Scientist: The target is a bacterial protein annotated as a pathogenicity locus, possibly one domain of it: MYHKDFQRIPGVGKSIARDLWDLGYRSTSDLRCQDPEDMYARLCLIRGGRLDRCLLYVFRCAVYFASETAHDPDLLKWWNWKD

The starting nanobody is: QVQLQESGGGLVQAGGSLRLSCAASGGTRSPGTMAWFRQAPGKAREFAAGINLVYGKTDYEDSVKGRFTISRDNAKNTMYLQMNSLKPEDTAVYYCAATEDFGRLSGLPEEDYDYWGKGTQVTVSS

A model of the two together, with the target as the first chain:
């Protein structure tokens, strides 16, 4: 099921898995080479307002997670993607 | 697999205090959100208090604001609910819940929590 696959991503539970589904993604591999800023902006449009900025940090971590086969443990901490 | 164990429930007089504990074991890949839900007799289970485990942001259901305080001890992997000025209507089974999703704190519905404790009874009598 789509929510279980997305939930392998650090910081992604059922709520954010639903967000990824609503953005049009169907698996973690669909996040490869995606733009986290675009994902955040599109989700804000879908939800009708601005969302917690930490969601952008989770999206940055998620794209990294999906784009690499080997991961730096520090980069799997989504809060480290804060600007 | 995260496992949650509540403790600290019991019988207390109205106006009294209790401190609930929720010990988390089994490890997590990422800190997320923890919350206390409660289910009063004959009622649906409802959110009482929540905490973001990264930034420590908290939120409370209106009926408990100012009386309940949620906190966490990261070293012990334990979340607490300090309940003061208890009322008979606070009588409920209190459940600890957790998800890796930082979410929208008080906006996370019950079904978005992945891990649940078995609950601890709190009874407030006059």
């Amino acid at each position: 099921m789509y929510h279980k696959d997305f939930q392998r991503i650090p910081g992604v539970g059922k709520s954010i898995a639903r967000d990824l589904w609503d953005l049009g993604y169907r698996s973690t591999s669909d996040l490869r080479c995606q733009d986290p800023e675009d994902m955040y902006a599109r989700l804000c449009l879908i939800r009708g307002g601005r969302l917690d900025r930490c969601l952008l940090y989770v999206f940055r971590c998620a794209v990294y997670f999906a784009s690499e086969t080997a991961h730096d443990p520090d980069l799997l901490k989504w809060w480290n993607w804060k600007d | 697999q995260v496992q949650l164990q509540e403790s600290g429930g019991g019988l207390v007089q109205a106006g009294g205090s209790l401190r609930l504990s929720c010990a988390a074991s089994g490890g997590t890949r990422s800190p997320g959100t923890m919350a206390w839900f409660r289910q009063a007799p004959g009622k649906a289970r409802e959110f009482a208090a929540g905490i973001n485990l990264v930034y420590g942001k908290t939120d409370y259901e209106d009926s408990v604001k100012g009386r309940f305080t949620i906190s966490r001890d990261n070293a012990k992997n334990t979340m607490y609910l300090q309940m003061n000025s208890l009322k008979p209507e606070d009588t409920a089974v209190y459940y600890c819940a957790a998800t890796e999703d930082f979410g929208r704190l008080s906006g996370l519905p019950e079904e978005d929590y992945d891990y649940w404790g078995k609950g601890t009874q709190v009874t407030v009598s006059s």

How does it sit?

Colleague: The structures are computed rather than measured, so every effect on binding is a prediction too. Numbering runs sequentially along each chain, with no antibody scheme. In CDR1, Arg29 hydrogen-bonds to the backbone of target Gln7 and Arg8, and Pro31 rests on target Trp79. In CDR2, Val54 and Tyr55 together cover target Cys54, Trp78 and Trp79. In CDR3, Asp101 hydrogen-bonds to the backbone of target Gly13, Ser15 and Ile16, while Phe102 lies in a largely hydrophobic patch. Binder Arg104, Asp112 and Asp114 form salt bridges with target Asp19, Arg18 and Lys14, respectively.

Scientist: Let's call the best design so far the template. What happens with proline 31 to glycine and valine 54 to leucine?

Colleague: The mutant ranks about level, so the template stays. Leu54 covers target Trp78 and Trp79 as valine does, while Gly31 only grazes them and binder Arg29 loses its backbone bonds. The contacts don't explain why those losses cost so little.

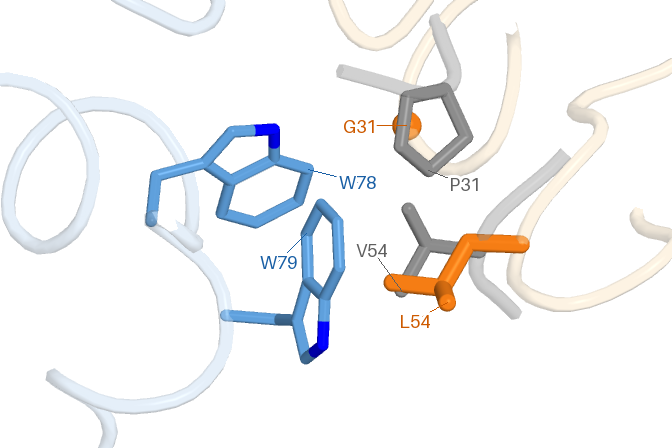
Proline 31 to glycine and valine 54 to leucine beside target Trp78 and Trp79, with old side chains gray, new ones orange and target residues blue. The close-ups each come from a single predicted structure, whose polar contacts are dashed; the description keeps to bonds found in a majority of the models.

Scientist: And threonine 99 to alanine with aspartate 112 to proline?

Colleague: That pair is much less likely to bind, by the model, and has no reliable placement. Thr99 hardly meets the target, whereas Asp112 pairs with target Arg18. Losing that charge and constraining the loop may be responsible, though neither mutation is isolated.

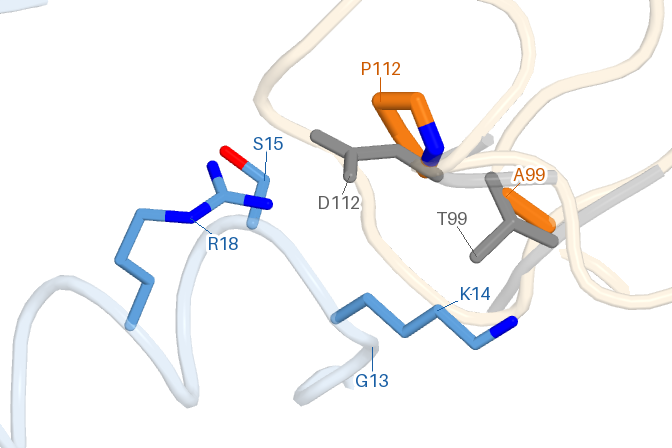
Threonine 99 to alanine and aspartate 112 to proline, laid onto the template's pose near target Gly13, Lys14, Ser15 and Arg18.

Scientist: What about serine 30 to tyrosine with tyrosine 55 to phenylalanine?

Colleague: This is a better predicted binder and becomes the template. Where serine only skims the surface, Tyr30 lies against target Pro10 and Leu76. Phe55 keeps target Cys54 and Trp78 and adds Trp79, and binder Phe102 gains a backbone hydrogen bond with target Gly11. Both new rings plausibly suit this nonpolar surface.

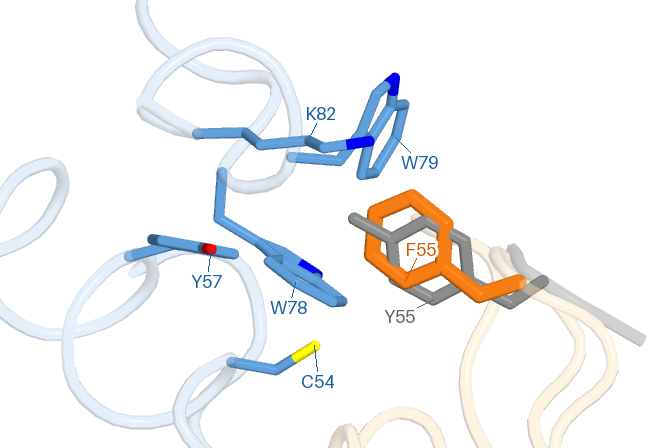
Tyrosine 55 to phenylalanine among target Cys54, Tyr57, Trp78, Trp79 and Lys82.

Scientist: How does phenylalanine 102 to alanine fare?

Colleague: It is predicted to stabilize the complex and is carried forward. Ala102 gives up target Asp52 and Cys54 but keeps Trp78 and the Gly11 bond. Meanwhile, binder Tyr30 reaches target Trp79, binder Phe55 reaches target Tyr57, and binder Pro31 bonds through its backbone to target Trp78. Removing bulk may let the neighboring loops settle closer.

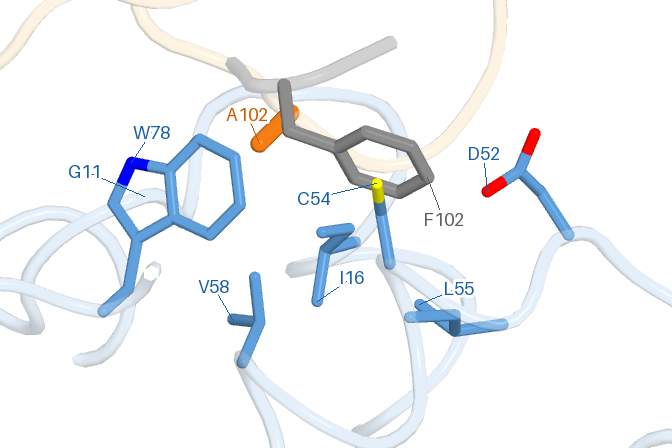
Phenylalanine 102 to alanine near target Gly11, Asp52, Cys54 and Trp78.

Scientist: Then phenylalanine 55 to serine?

Colleague: That is expected to reduce affinity sharply. Phe55 touches target Cys54, Tyr57, Trp78, Trp79 and Lys82, while serine scarcely reaches Cys54. Binder Arg29 also loses its bond to target Arg8. A small polar group apparently cannot cover this aromatic patch.

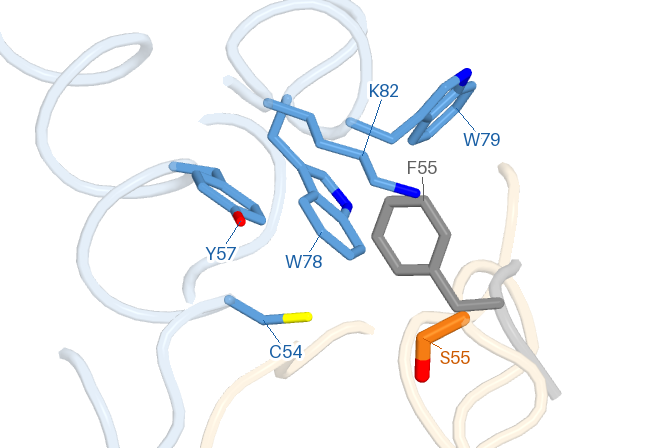
Phenylalanine 55 to serine beside target Cys54, Tyr57, Trp78 and Trp79.

Scientist: Suppose we take phenylalanine 55 to tyrosine and arginine 104 to tyrosine.

Colleague: The mutant ranks lower. Tyr55 hydrogen-bonds to the backbone of target Trp79 but no longer nestles against it or target Tyr57. Tyr104 lies along target Ser15 and Ile16, trading the salt bridge with target Asp19 for a hydrogen bond. The new bonds seem not to repay the lost packing and charge pairing.

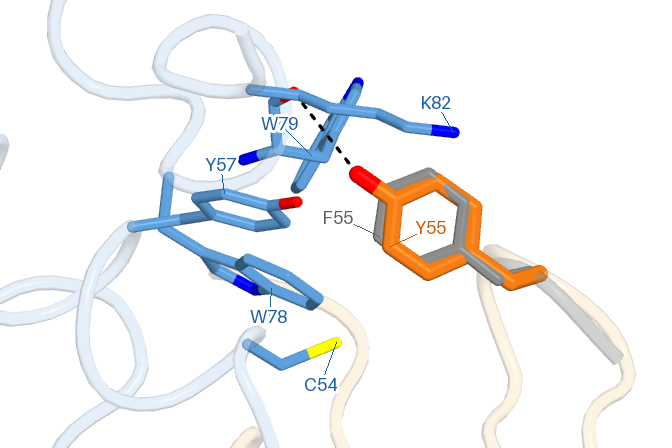
Phenylalanine 55 to tyrosine beside target Tyr57, Trp78, Trp79 and Lys82.

Scientist: What of tyrosine 30 to phenylalanine with glycine 103 to alanine?

Colleague: It is a far poorer predicted binder. Ala103 gains contact with target Ile16 and Leu55, but Phe30 leaves target Pro10, Leu76 and Trp79, and binder Arg29 loses its backbone bonds. Either the missing hydroxyl or the added methyl could be displacing CDR1.

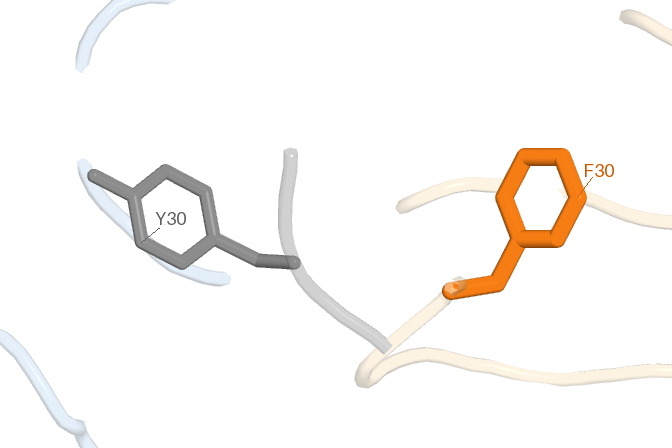
Tyrosine 30 to phenylalanine, with the old binder laid onto the new pose.

Scientist: And arginine 29 to leucine with aspartate 112 to glutamate?

Colleague: They rank far lower, with no dependable binding arrangement. Leucine's side chain cannot hydrogen-bond to target Gln7 and Arg8, and glutamate's extra length may misplace the charge facing target Arg18. Either could be to blame.

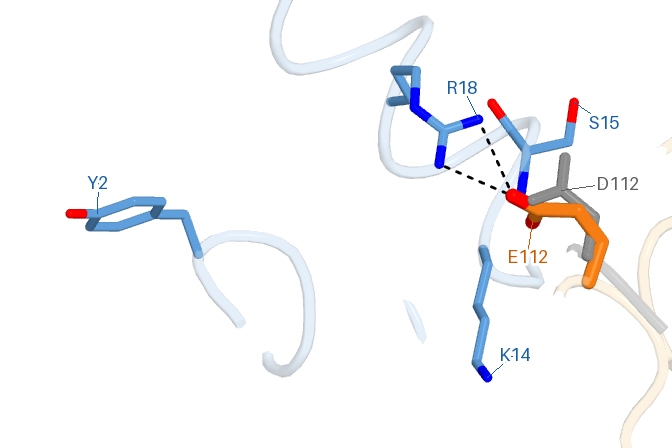
Aspartate 112 to glutamate near target Tyr2, Lys14, Ser15 and Arg18.

Scientist: What does aspartate 112 to tryptophan do alone?

Colleague: It is predicted to destabilize the complex greatly. The ring lies against target Lys14, Ser15 and Arg18, but the Arg18 salt bridge disappears. Binder Glu111 and Asp114 also let go of target Lys14, and binder Tyr30 of target Trp79. This basic patch appears to prefer a compact acid over a broad neutral ring.

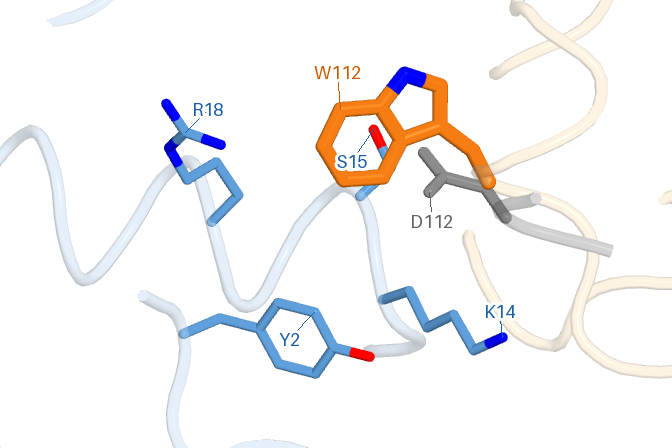
Aspartate 112 to tryptophan near target Tyr2, Lys14, Ser15 and Arg18.

Scientist: How about tyrosine 30 to aspartate and valine 54 to phenylalanine?

Colleague: By the model, binding becomes much less likely. Phe54 meets the same target tryptophans as valine, but Asp30 loses target Pro10 and Leu76 and only brushes Trp79. A short acid probably suits that nonpolar surface poorly, despite extra backbone bonds from binder Arg29 and Asp101.

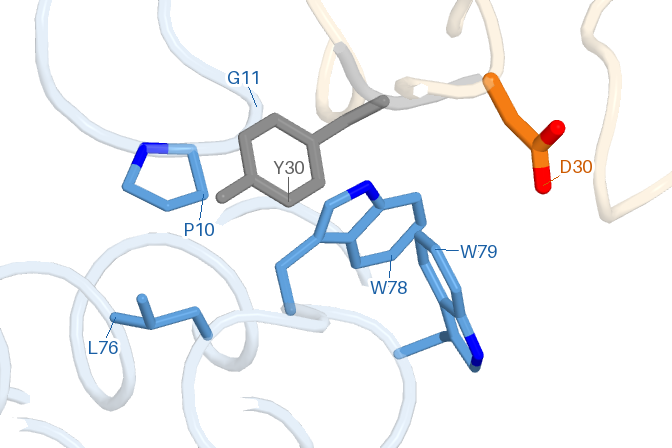
Tyrosine 30 to aspartate near target Pro10, Leu76 and Trp79.

Scientist: And alanine 102 to glutamine?

Colleague: This mutant ranks far below the template and cannot be placed with confidence. Alanine sits against target Trp78 while its backbone bonds to target Gly11. A longer, polar side chain may not fit that close approach.

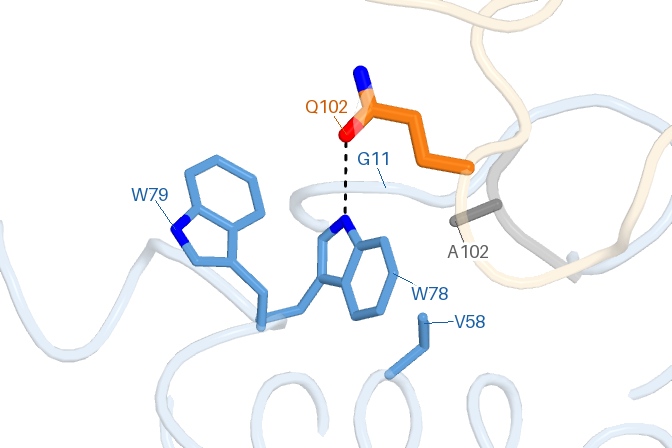
Alanine 102 to glutamine near target Gly11, Val58, Trp78 and Trp79.

Scientist: What comes of phenylalanine 55 to tyrosine with aspartate 101 to glutamate?

Colleague: They are expected to reduce affinity substantially. Glu101 keeps aspartate's backbone bonds and adds one to target Lys14. However, Tyr55 loses target Tyr57, Trp79 and Lys82, and binder Pro31 loses its bond to target Trp78. Tyrosine again covers less of the patch, though the longer acid may also shift the binder.

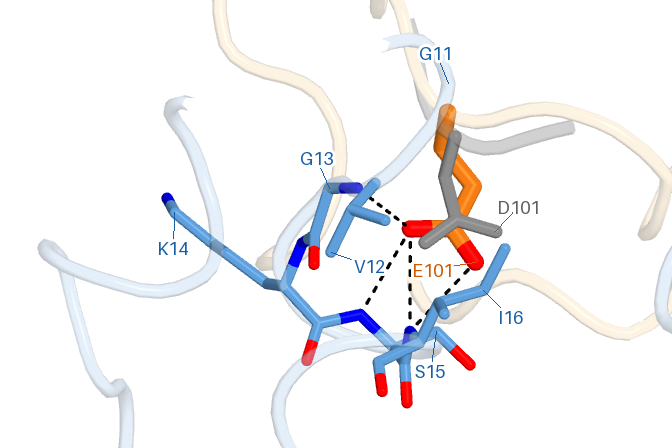
Aspartate 101 to glutamate beside target Gly13, Lys14, Ser15 and Ile16.

Scientist: Then aspartate 101 to arginine with alanine 102 to proline?

Colleague: That gives a much poorer predicted binder, whose position is uncertain. Asp101 sits at the start of the target helix following Gly13, where exposed backbone amides generally favor negative charge. Arginine reverses that charge, and proline lacks an amide hydrogen, which could disrupt the bond with target Gly11.

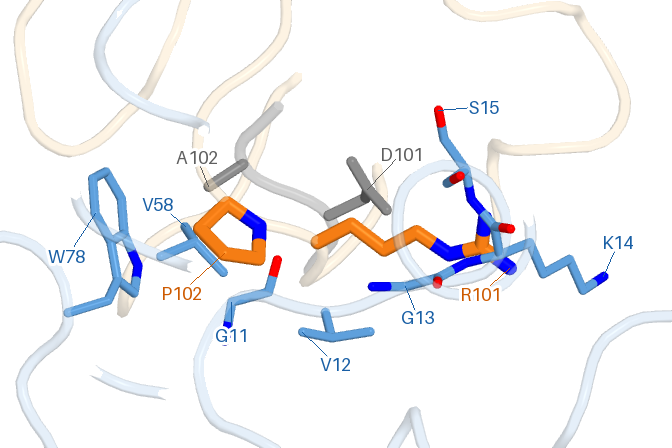
Aspartate 101 to arginine and alanine 102 to proline, laid onto the template's pose near target Gly11, Gly13, Ser15 and Trp78.

Scientist: What about proline 31 to arginine and arginine 104 to aspartate?

Colleague: Strong destabilization is predicted. Asp104 loses the bridge to target Asp19 and sits near target Asp52, where like charges probably repel. Arg31 still touches target Trp79 but loses the bond to Trp78, and binder Arg29 and Tyr30 shed contacts too.

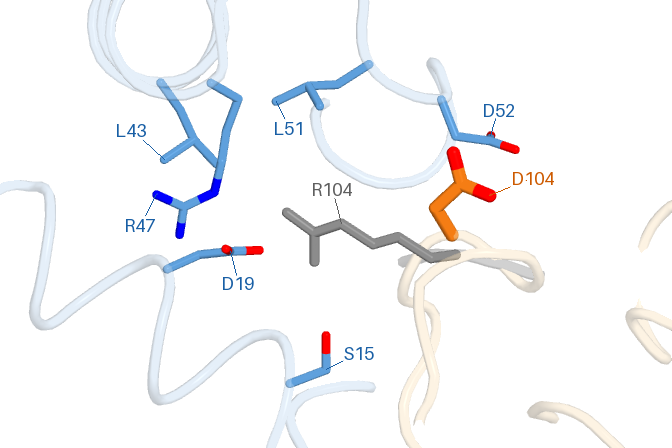
Arginine 104 to aspartate near target Asp19, Arg47 and Asp52.

Scientist: And tyrosine 30 to lysine with arginine 104 to histidine?

Colleague: The pair ranks much lower. Lys30 finds no lasting contact, and its neighbors Arg29 and Pro31 lose their hydrogen bonds to the target. His104 touches target Ile16 and hydrogen-bonds to Asp19, without the salt bridge. Both loops may contribute to the drop.

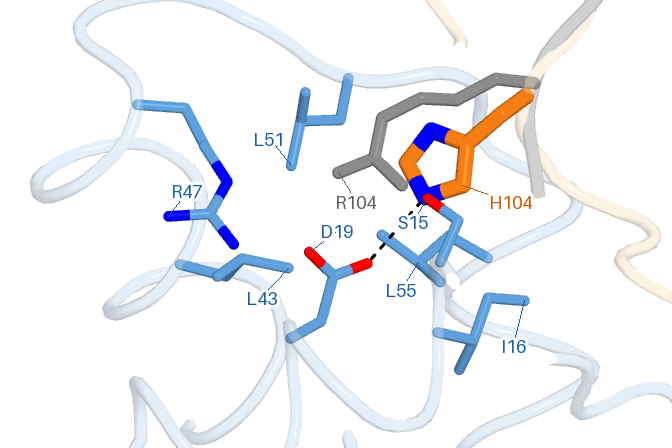
Arginine 104 to histidine near target Ser15, Ile16, Asp19 and Arg47.

Scientist: How do leucine 108 to isoleucine and aspartate 114 to proline fare?

Colleague: They are expected to enhance affinity, and both enter the template. Ile108, like leucine, only grazes target Ser15. Pro114 gives up the salt bridge with target Lys14, and binder Arg104 and Glu111 lose hydrogen bonds, while binder Asp101 gains one to that lysine's backbone. These contacts don't readily explain the gain, though proline might steady the loop.

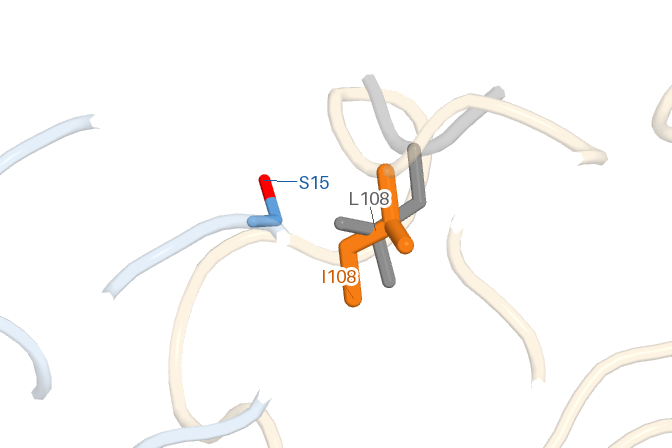
Leucine 108 to isoleucine near target Ser15.

Scientist: What happens with arginine 29 to leucine and glycine 103 to arginine?

Colleague: The mutant is far less likely to bind, by the model, and no trustworthy arrangement emerges. Leucine removes the group that bonds to target Gln7 and Arg8. Arginine may also crowd the space where Gly103 just reaches target Asp52 and Cys54.

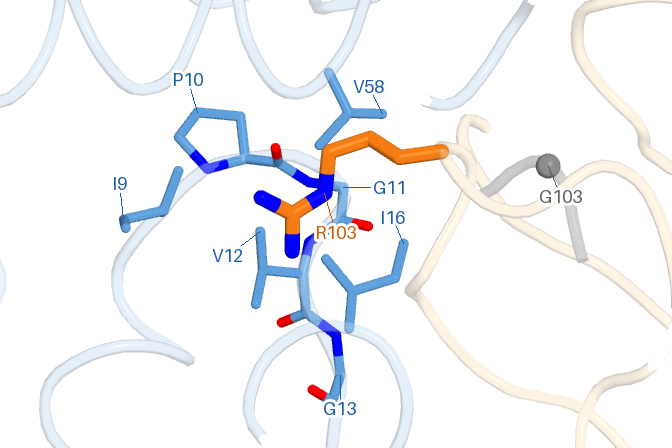
Glycine 103 to arginine, laid onto the template's pose near target Gly11, Val12, Ile16 and Val58.

Scientist: And aspartate 101 to valine with aspartate 112 to tyrosine?

Colleague: That is a far poorer predicted binder, again without a reliable placement. Valine's side chain cannot accept hydrogen bonds from the target backbone, and tyrosine cannot form the salt bridge with target Arg18, so both anchors are probably lost.

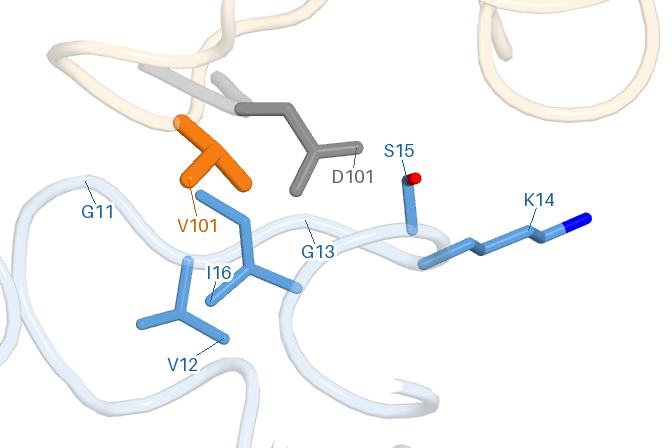
Aspartate 101 to valine, laid onto the template's pose near target Gly13, Lys14, Ser15 and Ile16.

Scientist: Which design comes out best overall?

Colleague: It carries serine 30 to tyrosine, tyrosine 55 to phenylalanine, phenylalanine 102 to alanine, leucine 108 to isoleucine and aspartate 114 to proline. It ranks far higher than the start, with a confidently predicted interface that also pairs binder Lys57 with target Asp52. Its sequence is: QVQLQESGGGLVQAGGSLRLSCAASGGTRYPGTMAWFRQAPGKAREFAAGINLVFGKTDYEDSVKGRFTISRDNAKNTMYLQMNSLKPEDTAVYYCAATEDAGRLSGIPEEDYPYWGKGTQVTVSS

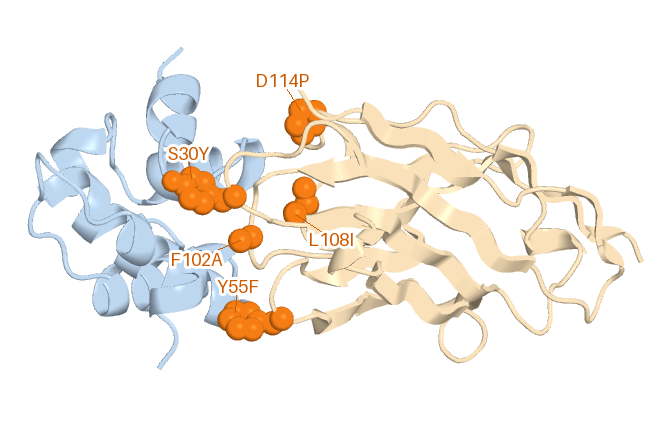
The whole final complex, with the target pale blue, the binder pale orange and side chains that differ from the start as orange spheres.

Scientist: So what does this target want from a binder?

Colleague: The predictions favor nonpolar cover around target Trp78 and Trp79, supplied by binder Tyr30 and Phe55 with support from Pro31 and Val54. They favor a small residue at binder position 102, where alanine keeps the backbone bond to target Gly11. On the polar side, they favor short acids: binder Asp101 at the start of the target helix and Asp112 facing target Arg18. Arginine suits binder position 29, reaching the target backbone, and 104, pairing with target Asp19. The salt bridge from binder position 114 appears dispensable.

They disfavor serine at binder position 55, phenylalanine or glutamine at 102 and tryptophan at 112. Less certainly, because those mutations come in pairs, they disfavor charge at 30, tyrosine at 55, anything larger than glycine at 103, and replacing Arg29, Asp101 or Arg104.